Much of this site is greasy, so the chemical problem is one of fit. Methionines and leucines on a helical segment lie alongside strands rich in valine and phenylalanine, and a binder must cover these nonpolar surfaces without leaving nearby polar groups buried and unpartnered. The target was the nascent polypeptide-associated complex protein of a Candidatus Woesearchaeota archaeon, and the binder was a nanobody.

Target sequence: MFGLKIKDMMKAMQKLGIKQEKVDSEEVVISCKDKDIVIKNPDVVIVDFQGQKVFQISGVIEERKKIGISDEDVSLVAEKAGVSEEKAREALEEAGGDIAKALLKLEKGE

Starting nanobody: QVQLQESGGGLVQAGGSLRLSCAASGTIRGINVMGWYRQAPGKERELVASILGGRLTGYADSVKGRFTISRDNAKNTVYLQMNSLKPEDTAVYYCAVLLFAASPSEENELYWGQGTQVTVSS

In silico complex, binder last:
């Protein structure tokens, strides 16, 4: 029979360091070892509990394979093929991160 | 549509202990904070303790070290263990749950129990 309105509840919670945060987000990416989990145009709600943030994220979930191209791989391809690091990175991206395939492409396509 | 049922209130001597329980029925999903509020006669209602996710807890300064909030997520039940009770802890204790909206365009939802009386005699 007796209750506070949401506004009063939120004020009391803020005194304990509990607050809701607004975020307009175009994309959420969860970067995993072997894949990315991507949510485009997500709904994101944040509750900050005394400095610890809790996220609720909803929307359409997509998975993408991670392209594992390191700067070391780029330098190796560039050195072996005799090309710029920019061209080496492009070849690695086209080869899905496979150094041998990237080198073959650079030899064939001059 | 969340319904909350408190139990465990009563009369206890100063220095004693009580354990309040609040069982929730209905659908609780998403981020939610359950907690205990109290109101003594002639005083404003105050937040006593709150819990999120079974681990994140917050307490009013007046009860820190004496009260412990806990939650059984499988049963949707929140507990308040009250130790070293003082006459100034005398109040009606209310359980509440705040459901945070799933999107920024929706509104949060607040549900209250009916309250349980705790009386601490000197």
């Amino acid at each position: 029979m007796f209750g506070l309105k949401i506004k009063d509840m939120m004020k009391a919670m803020q005194k304990l360091g509990i607050k809701q945060e607004k975020v307009d987000s175009e994309e959420v990416v969860i970067s995993c070892k072997d894949k990315d989990i991507v949510i485009k145009n997500p709904d994101v709600v944040i509750v900050d509990f005394q400095g610890q943030k809790v996220f609720q994220i909803s929307g359409v979930i997509e998975e993408r394979k991670k392209i594992g191209i390191s700067d070391e791989d780029v330098s190796l391809v560039a050195e072996k093929a005799g090309v710029s690091e920019e061209k080496a990175r492009e070849a690695l991206e086209e080869a899905g991160g496979d150094i041998a395939k990237a080198l073959l492409k650079l030899e064939k396509g001059e | 549509q969340v319904q909350l049922q408190e139990s465990g209130g009563g009369l206890v001597q100063a220095g004693g202990s009580l354990r309040l329980s609040c069982a929730a029925s209905g659908t609780i999903r998403g981020i939610n904070v359950m907690g205990w509020y109290r109101q003594a006669p002639g005083k404003e209602r105050e937040l006593v303790a709150s819990i999120l996710g079974g681990r994140l807890t917050g307490y009013a300064d007046s009860v820190k070290g004496r009260f412990t909030i806990s939650r059984d997520n499988a049963k949707n039940t929140v507990y308040l263990q009250m130790n070293s009770l003082k006459p100034e802890d005398t109040a009606v204790y209310y359980c509440a749950v705040l459901l945070f909206a799933a999107s920024p365009s929706e509104e949060n939802e607040l549900y209250w129990g009916q309250g349980t009386q705790v009386t601490v005699s000197s």

Residues are numbered sequentially along each chain, not by an antibody scheme. All structures and binding effects here were model predictions, and experiments might show otherwise. Each variant was made from, and compared with, the best design so far, called the parent sequence.

What p.Val33Phe did to predicted binding was weaken it greatly. The binder's Val33, in CDR1, had rested against the target's helical Met13. With phenylalanine, the complex could not be modelled reliably, perhaps because the ring needed more room than the site offered.

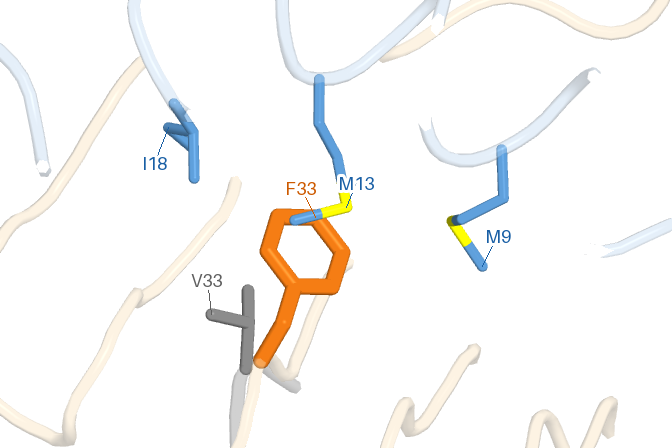
The p.Val33Phe edit is overlaid on the parent's pose near target Met9, Met13 and Ile18, with the old side chain gray, the new one orange and target residues blue. Throughout, dashed lines are the polar contacts of just the one model drawn; the discussion ignores those that don't recur across predictions.

The next change was p.Ala102Gly + p.Asn108Tyr, and the predicted hold on the target was far looser. In CDR3, Ala102 had only grazed the target's strands, while Asn108 had hydrogen-bonded to its Gln20. No dependable pose emerged. Glycine may have loosened the loop, or tyrosine may have broken that bond, but their effects could not be separated.

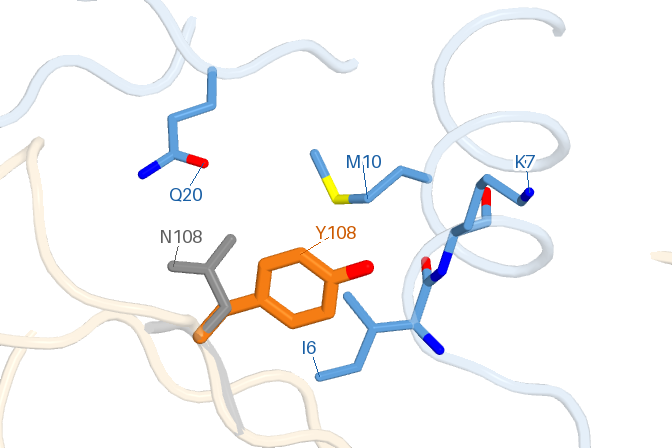
The p.Asn108Tyr edit is overlaid on the parent's pose near target Ile6, Lys7, Met10 and Gln20.

With p.Gly30Val + p.Ser103Pro, predicted binding deteriorated sharply. Gly30 in CDR1 had brushed the target's Gln56, and Ser103 in CDR3 had leaned on its Asp43. The variant's placement was uncertain. Both edits restrict the backbone, so either could have disturbed its loop.

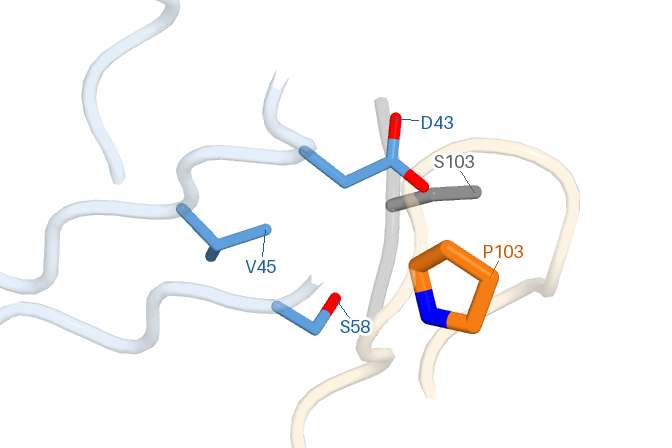
The p.Ser103Pro edit is overlaid on the parent's pose near target Asp43, Val45 and Ser58.

The predicted outcome of p.Tyr59Ile was a less stable complex. Old and new side chains at this CDR2 position only skimmed the target's Leu16. Elsewhere, binder Ile31 lost target Phe55 and binder Phe100 lost target Met13. Any effect was probably indirect, and the local contacts did not explain it.

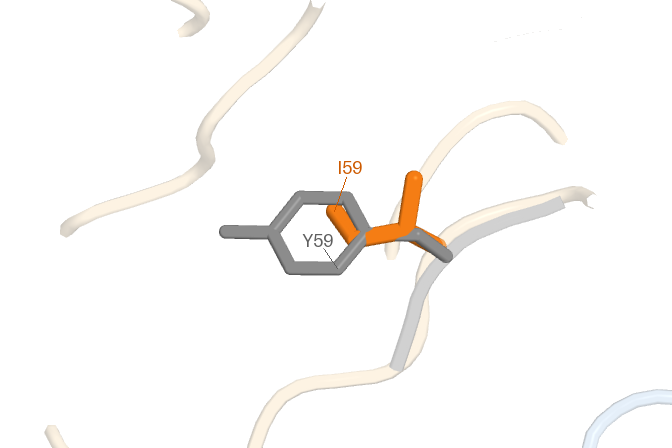
The p.Tyr59Ile edit is shown, with no target residue close enough to draw.

All told, the p.Ile31Phe variant was predicted to bind more weakly. Ile31 in CDR1 had nestled against the target's Val47, Val54, Phe55 and Gln56, with a backbone hydrogen bond to Gln56. Phenylalanine lost that bond and the Phe55 contact. The binder also shifted, its Val33 and Tyr37 leaving target Met13, Leu4 and Met9 for Ile18 and Leu16. Shape apparently mattered here beyond hydrophobicity.

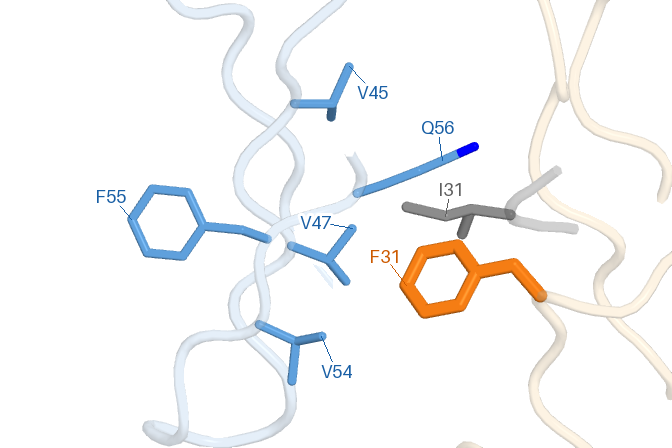
The p.Ile31Phe edit is shown with target Val47, Val54, Phe55 and Gln56.

As a variant of the parent sequence, p.Phe100Leu was a far weaker predicted binder. Phe100 in CDR3 had spanned the target's helical Met10 and Met13 and its strand residues Gln20 and Val47. Leucine gave no trustworthy pose, suggesting that bridging helix and strands took a broad ring.

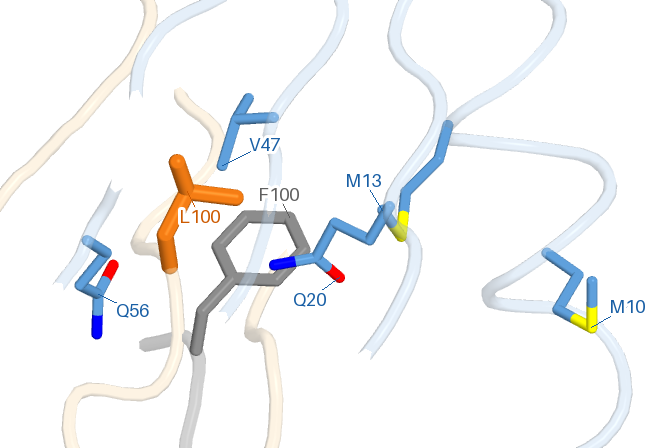
The p.Phe100Leu edit is shown with target Met10, Met13, Gln20 and Val47.

What p.Ile31Leu did to modelled binding was weaken it. Leucine kept only glancing contact with the target's Val47 and Val54, the bond to Gln56 disappeared, and the binder slid much as it had with phenylalanine. Because leucine and isoleucine are isomers, this pointed to isoleucine's branching near the backbone as the useful feature.

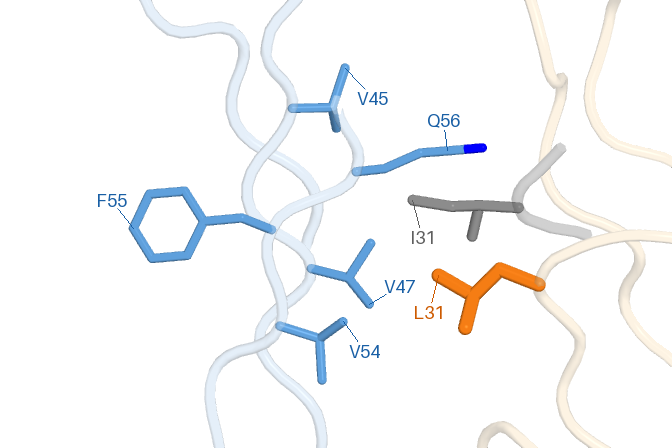
The p.Ile31Leu edit is shown with target Val47, Val54, Phe55 and Gln56.

Next came p.Ile31Leu + p.Leu56Ala, with a far looser predicted hold. Leu56 in CDR2 had covered the target's Phe49 and Gln52, and the double variant could not be placed with confidence. Since p.Ile31Leu alone had cost less, trimming Leu56 probably added to the damage, at least in this background.

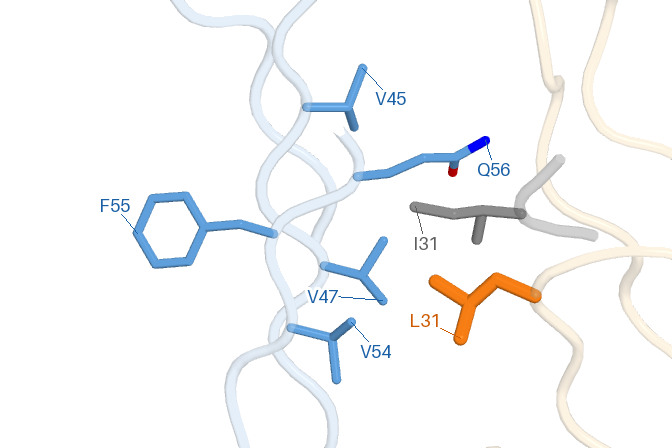
The p.Ile31Leu edit of this pair is shown with target Val47, Val54, Phe55 and Gln56.

With p.Leu98Phe, computed binding fell far below that of the parent sequence. Leu98 in CDR3 had sat against the target's Met9 and Met13, and no reliable arrangement was found for its replacement. As at binder position 33, an aromatic ring may have crowded the helix.

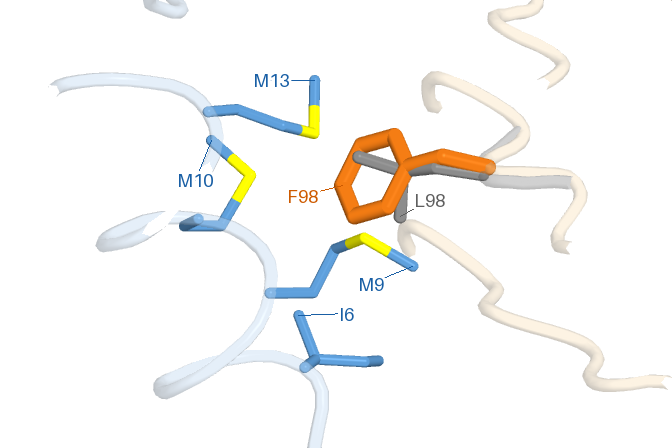
The p.Leu98Phe edit is overlaid on the parent's pose near target Ile6, Met9, Met10 and Met13.

The outcome of p.Leu52Tyr was a complex of roughly unchanged predicted stability. Tyrosine kept this CDR2 position's contacts with the target's Phe49 and Val54. Binder Ile31 and Val33 gained target Phe49, but Ile31 lost Phe55, and binder Leu98 and Phe100 lost target Met13. Gains and losses may have cancelled, and leucine stayed.

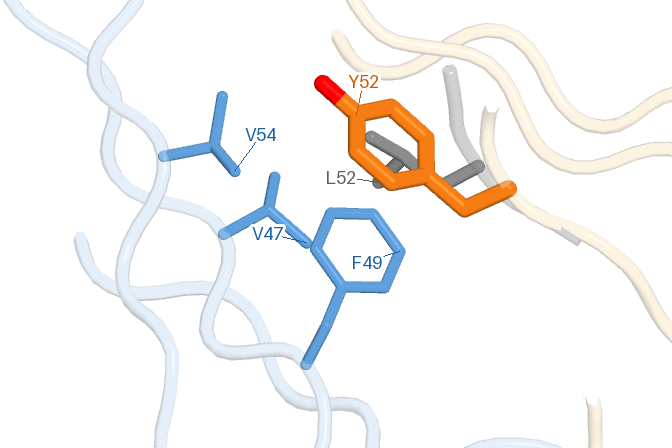
The p.Leu52Tyr edit is shown with target Val47, Phe49 and Val54.

Overall, the p.Met34Phe variant was predicted to bind more strongly, and it became the parent sequence. Neither side chain at this CDR1 position touched the target steadily. Binder Tyr94 gained target Met1, while contacts with target Phe55, Phe2 and Asp43 lapsed, which did not explain the improvement. This position usually faces a nanobody's core, so phenylalanine may have steadied the loop from within.

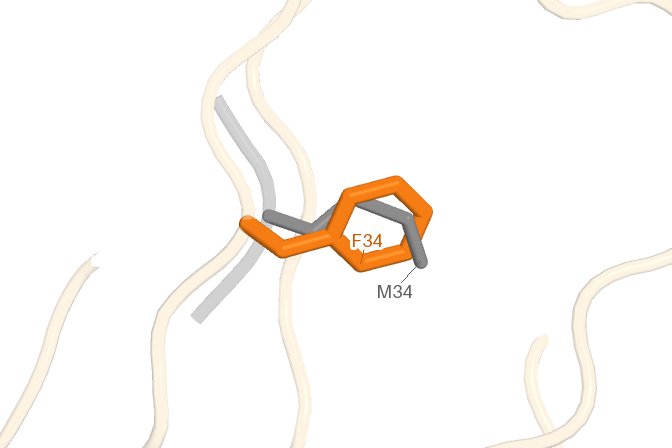
The p.Met34Phe edit is shown, with no target residue near enough to draw.

Against this new parent, p.Glu109Ser was about as effective a binder in the prediction, and it was not kept. Both side chains at this CDR3 position merely grazed the target's Ile6, although binder Tyr94 lost target Met1 and binder Leu98 lost target Met9. The negative charge seemed to contribute little.

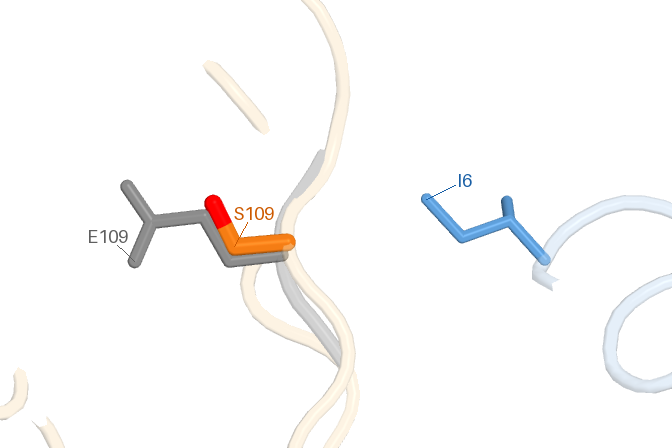
The p.Glu109Ser edit is shown with target Ile6.

What p.Ser50Ala + p.Pro104Leu did to predicted binding was strengthen it, and both edits were carried forward. Position 50 in CDR2 stayed in faint contact with the target's Leu16, Ile18 and Phe49, now without a hydroxyl beside those nonpolar groups. In CDR3, Pro104 had touched target Asp43, whereas leucine lay against Lys22, whose long hydrocarbon stem can suit a greasy partner. Contacts with target Phe55 and Phe2 returned, while those of binder Tyr94 with Met1 and Leu98 with Met9 were lost. Either edit could have supplied the benefit.

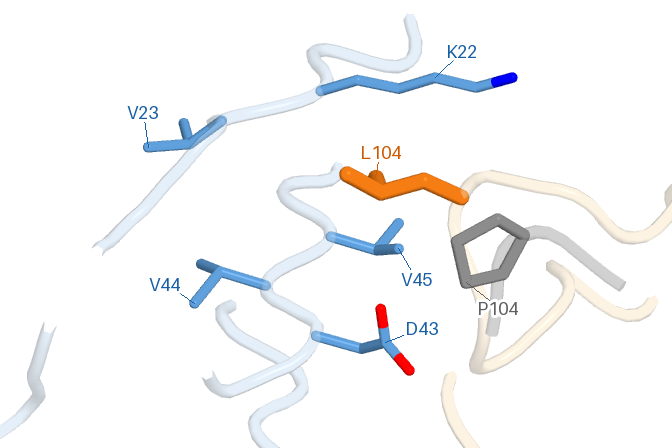
The p.Pro104Leu edit is shown with target Lys22, Val23, Asp43, Val44 and Val45.

The following change, p.Gly30His + p.Tyr59Trp, made the predicted hold far looser. The binder's Gly30 and Tyr59 had lain just within reach of target Gln56 and Leu16, respectively, and the variant had no well-defined pose. Both positions had featured in earlier losses, so these peripheral residues may have supported loop shape, though neither edit was tested alone.

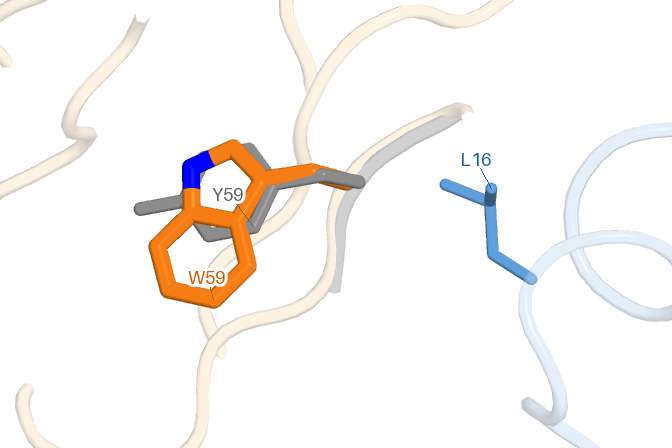
The p.Tyr59Trp edit is shown with target Leu16.

With p.Gly58Ile + p.Ala102Leu, predicted binding deteriorated greatly. In CDR2, isoleucine pressed against the target's Leu16, Ile18, Phe49 and Gln50, where glycine had made little contact. Binder Leu102, Ala101 and Glu106 formed new backbone hydrogen bonds with target Ser58, Gln56 and Lys22, respectively, while contacts with target Phe55, Phe2 and Ala12 were lost. The contacts did not account for so large a drop, and new ones were evidently no guarantee of a better design.

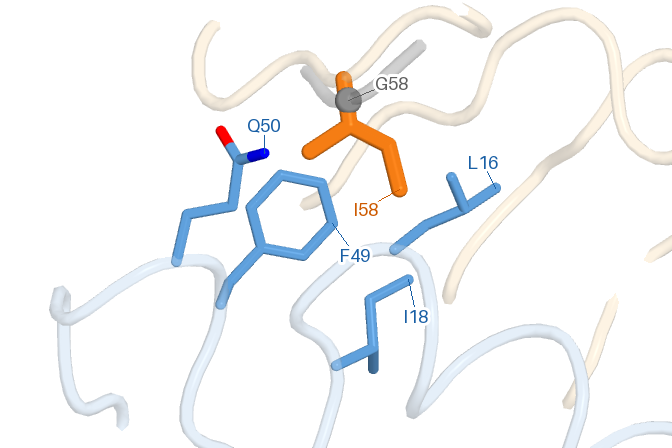
The p.Gly58Ile edit is shown with target Leu16, Ile18, Phe49 and Gln50.

The predicted outcome of p.Leu110Asn was a more stable complex, and the edit joined the parent sequence. Asparagine preserved this CDR3 position's contacts with the target's Ile6 and Met9 and added a hydrogen bond to the backbone of its Leu4. Binder Arg45 traded packing against target Phe2 for a bond to its backbone, and binder Leu98 regained target Met9, although Tyr94 and Ile31 lost target Phe2 and Phe55. A loop often leaves backbone groups unpaired, which plausibly explained why an amide outdid leucine.

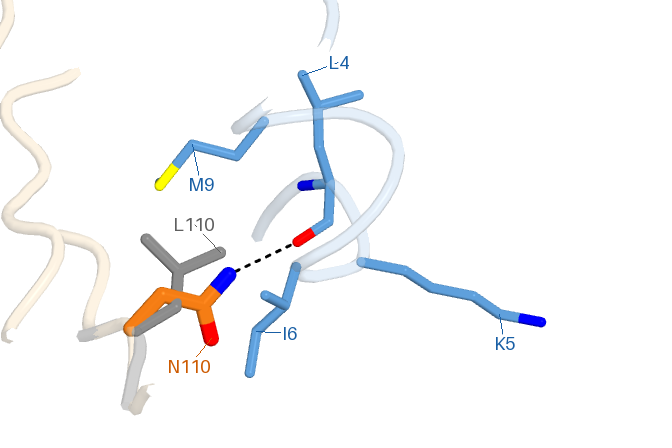
The p.Leu110Asn edit is shown with target Leu4, Lys5, Ile6 and Met9.

On balance, the p.Gly58Ala + p.Leu104Lys variant bound about the same in the model, and it was set aside. The binder's new Ala58 settled against target Leu16, Phe49 and Gln50, while Lys104 left target Lys22 for a salt bridge with Asp24. Contacts with target Phe55 and Asp43 also returned. Exposed salt bridges often earn little because water competes for the charges, but the edits might also have offset each other.

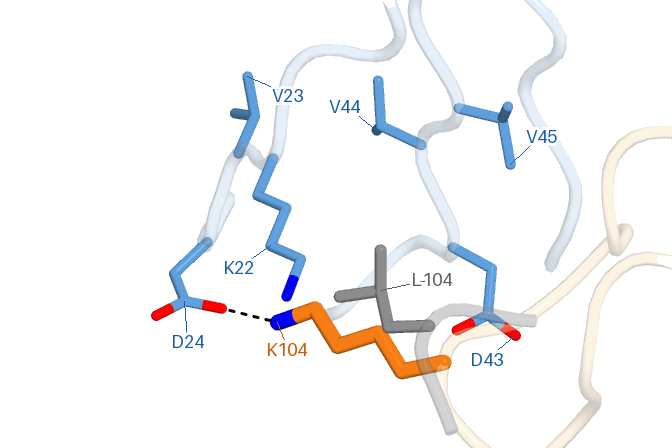
The p.Leu104Lys edit is shown with target Lys22, Val23 and Asp24.

Compared with the parent sequence, p.Ser103Thr was a roughly equal predicted binder and was not adopted. Threonine made fuller contact with the target's Asp43 than serine had, but a methyl group beside a carboxylate presumably offered little.

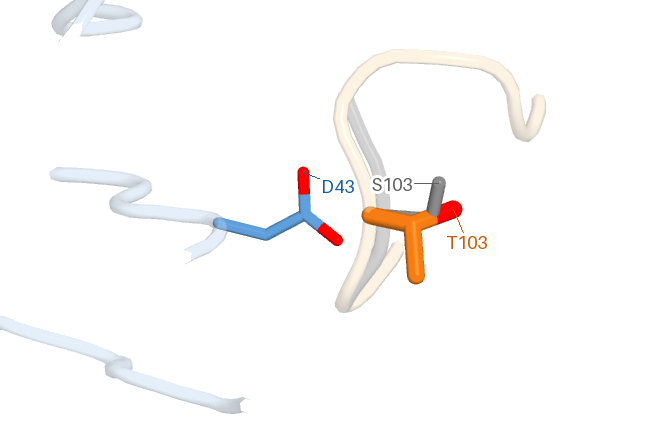
The p.Ser103Thr edit is shown with target Asp43.

The best design overall carried p.Met34Phe + p.Ser50Ala + p.Pro104Leu + p.Leu110Asn. It was predicted to bind far better than the starting nanobody, with a confidently modelled interface.

Final nanobody: QVQLQESGGGLVQAGGSLRLSCAASGTIRGINVFGWYRQAPGKERELVAAILGGRLTGYADSVKGRFTISRDNAKNTVYLQMNSLKPEDTAVYYCAVLLFAASLSEENENYWGQGTQVTVSS

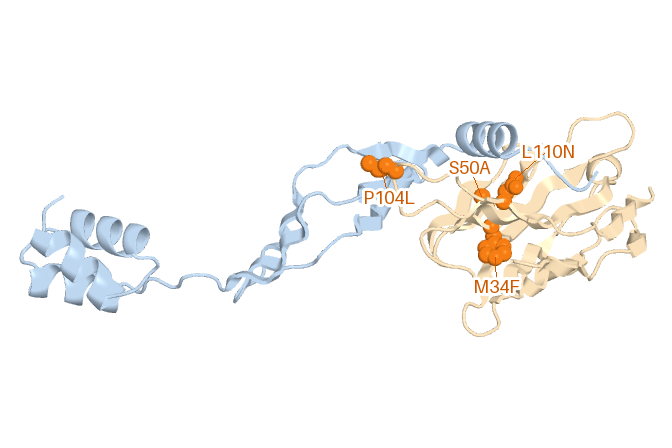
The whole final complex is shown with the target pale blue, the binder pale orange and side chains differing from the start as orange spheres.

For this target, the predictions favored closely fitted nonpolar side chains at the center: binder Ile31 on the strands around target Val47 and Val54, aliphatic Val33 and Leu98 against the helical methionines, and aromatic Phe100 between helix and strands. Binder Leu52 and Leu56 covered target Phe49, with tyrosine tolerated at 52. Framework Tyr37, Leu47 and Trp112 completed the cover of the target's helix and N-terminal loop, though they were never varied.

At the rim, the preferred design offered hydrogen bonds, from binder Asn110, Trp112 and Arg45 to that loop's backbone and from Asn108 to target Gln20. The predictions also favored Phe34 and, as a pair, Ala50 with Leu104. They argued against aromatic rings at binder positions 33 and 98, leucine at 100, leucine or phenylalanine at 31, and isoleucine at 59. Positions 30 and 102 called for caution, although they were changed only in pairs, and extra contacts at the edge brought no dependable predicted gain.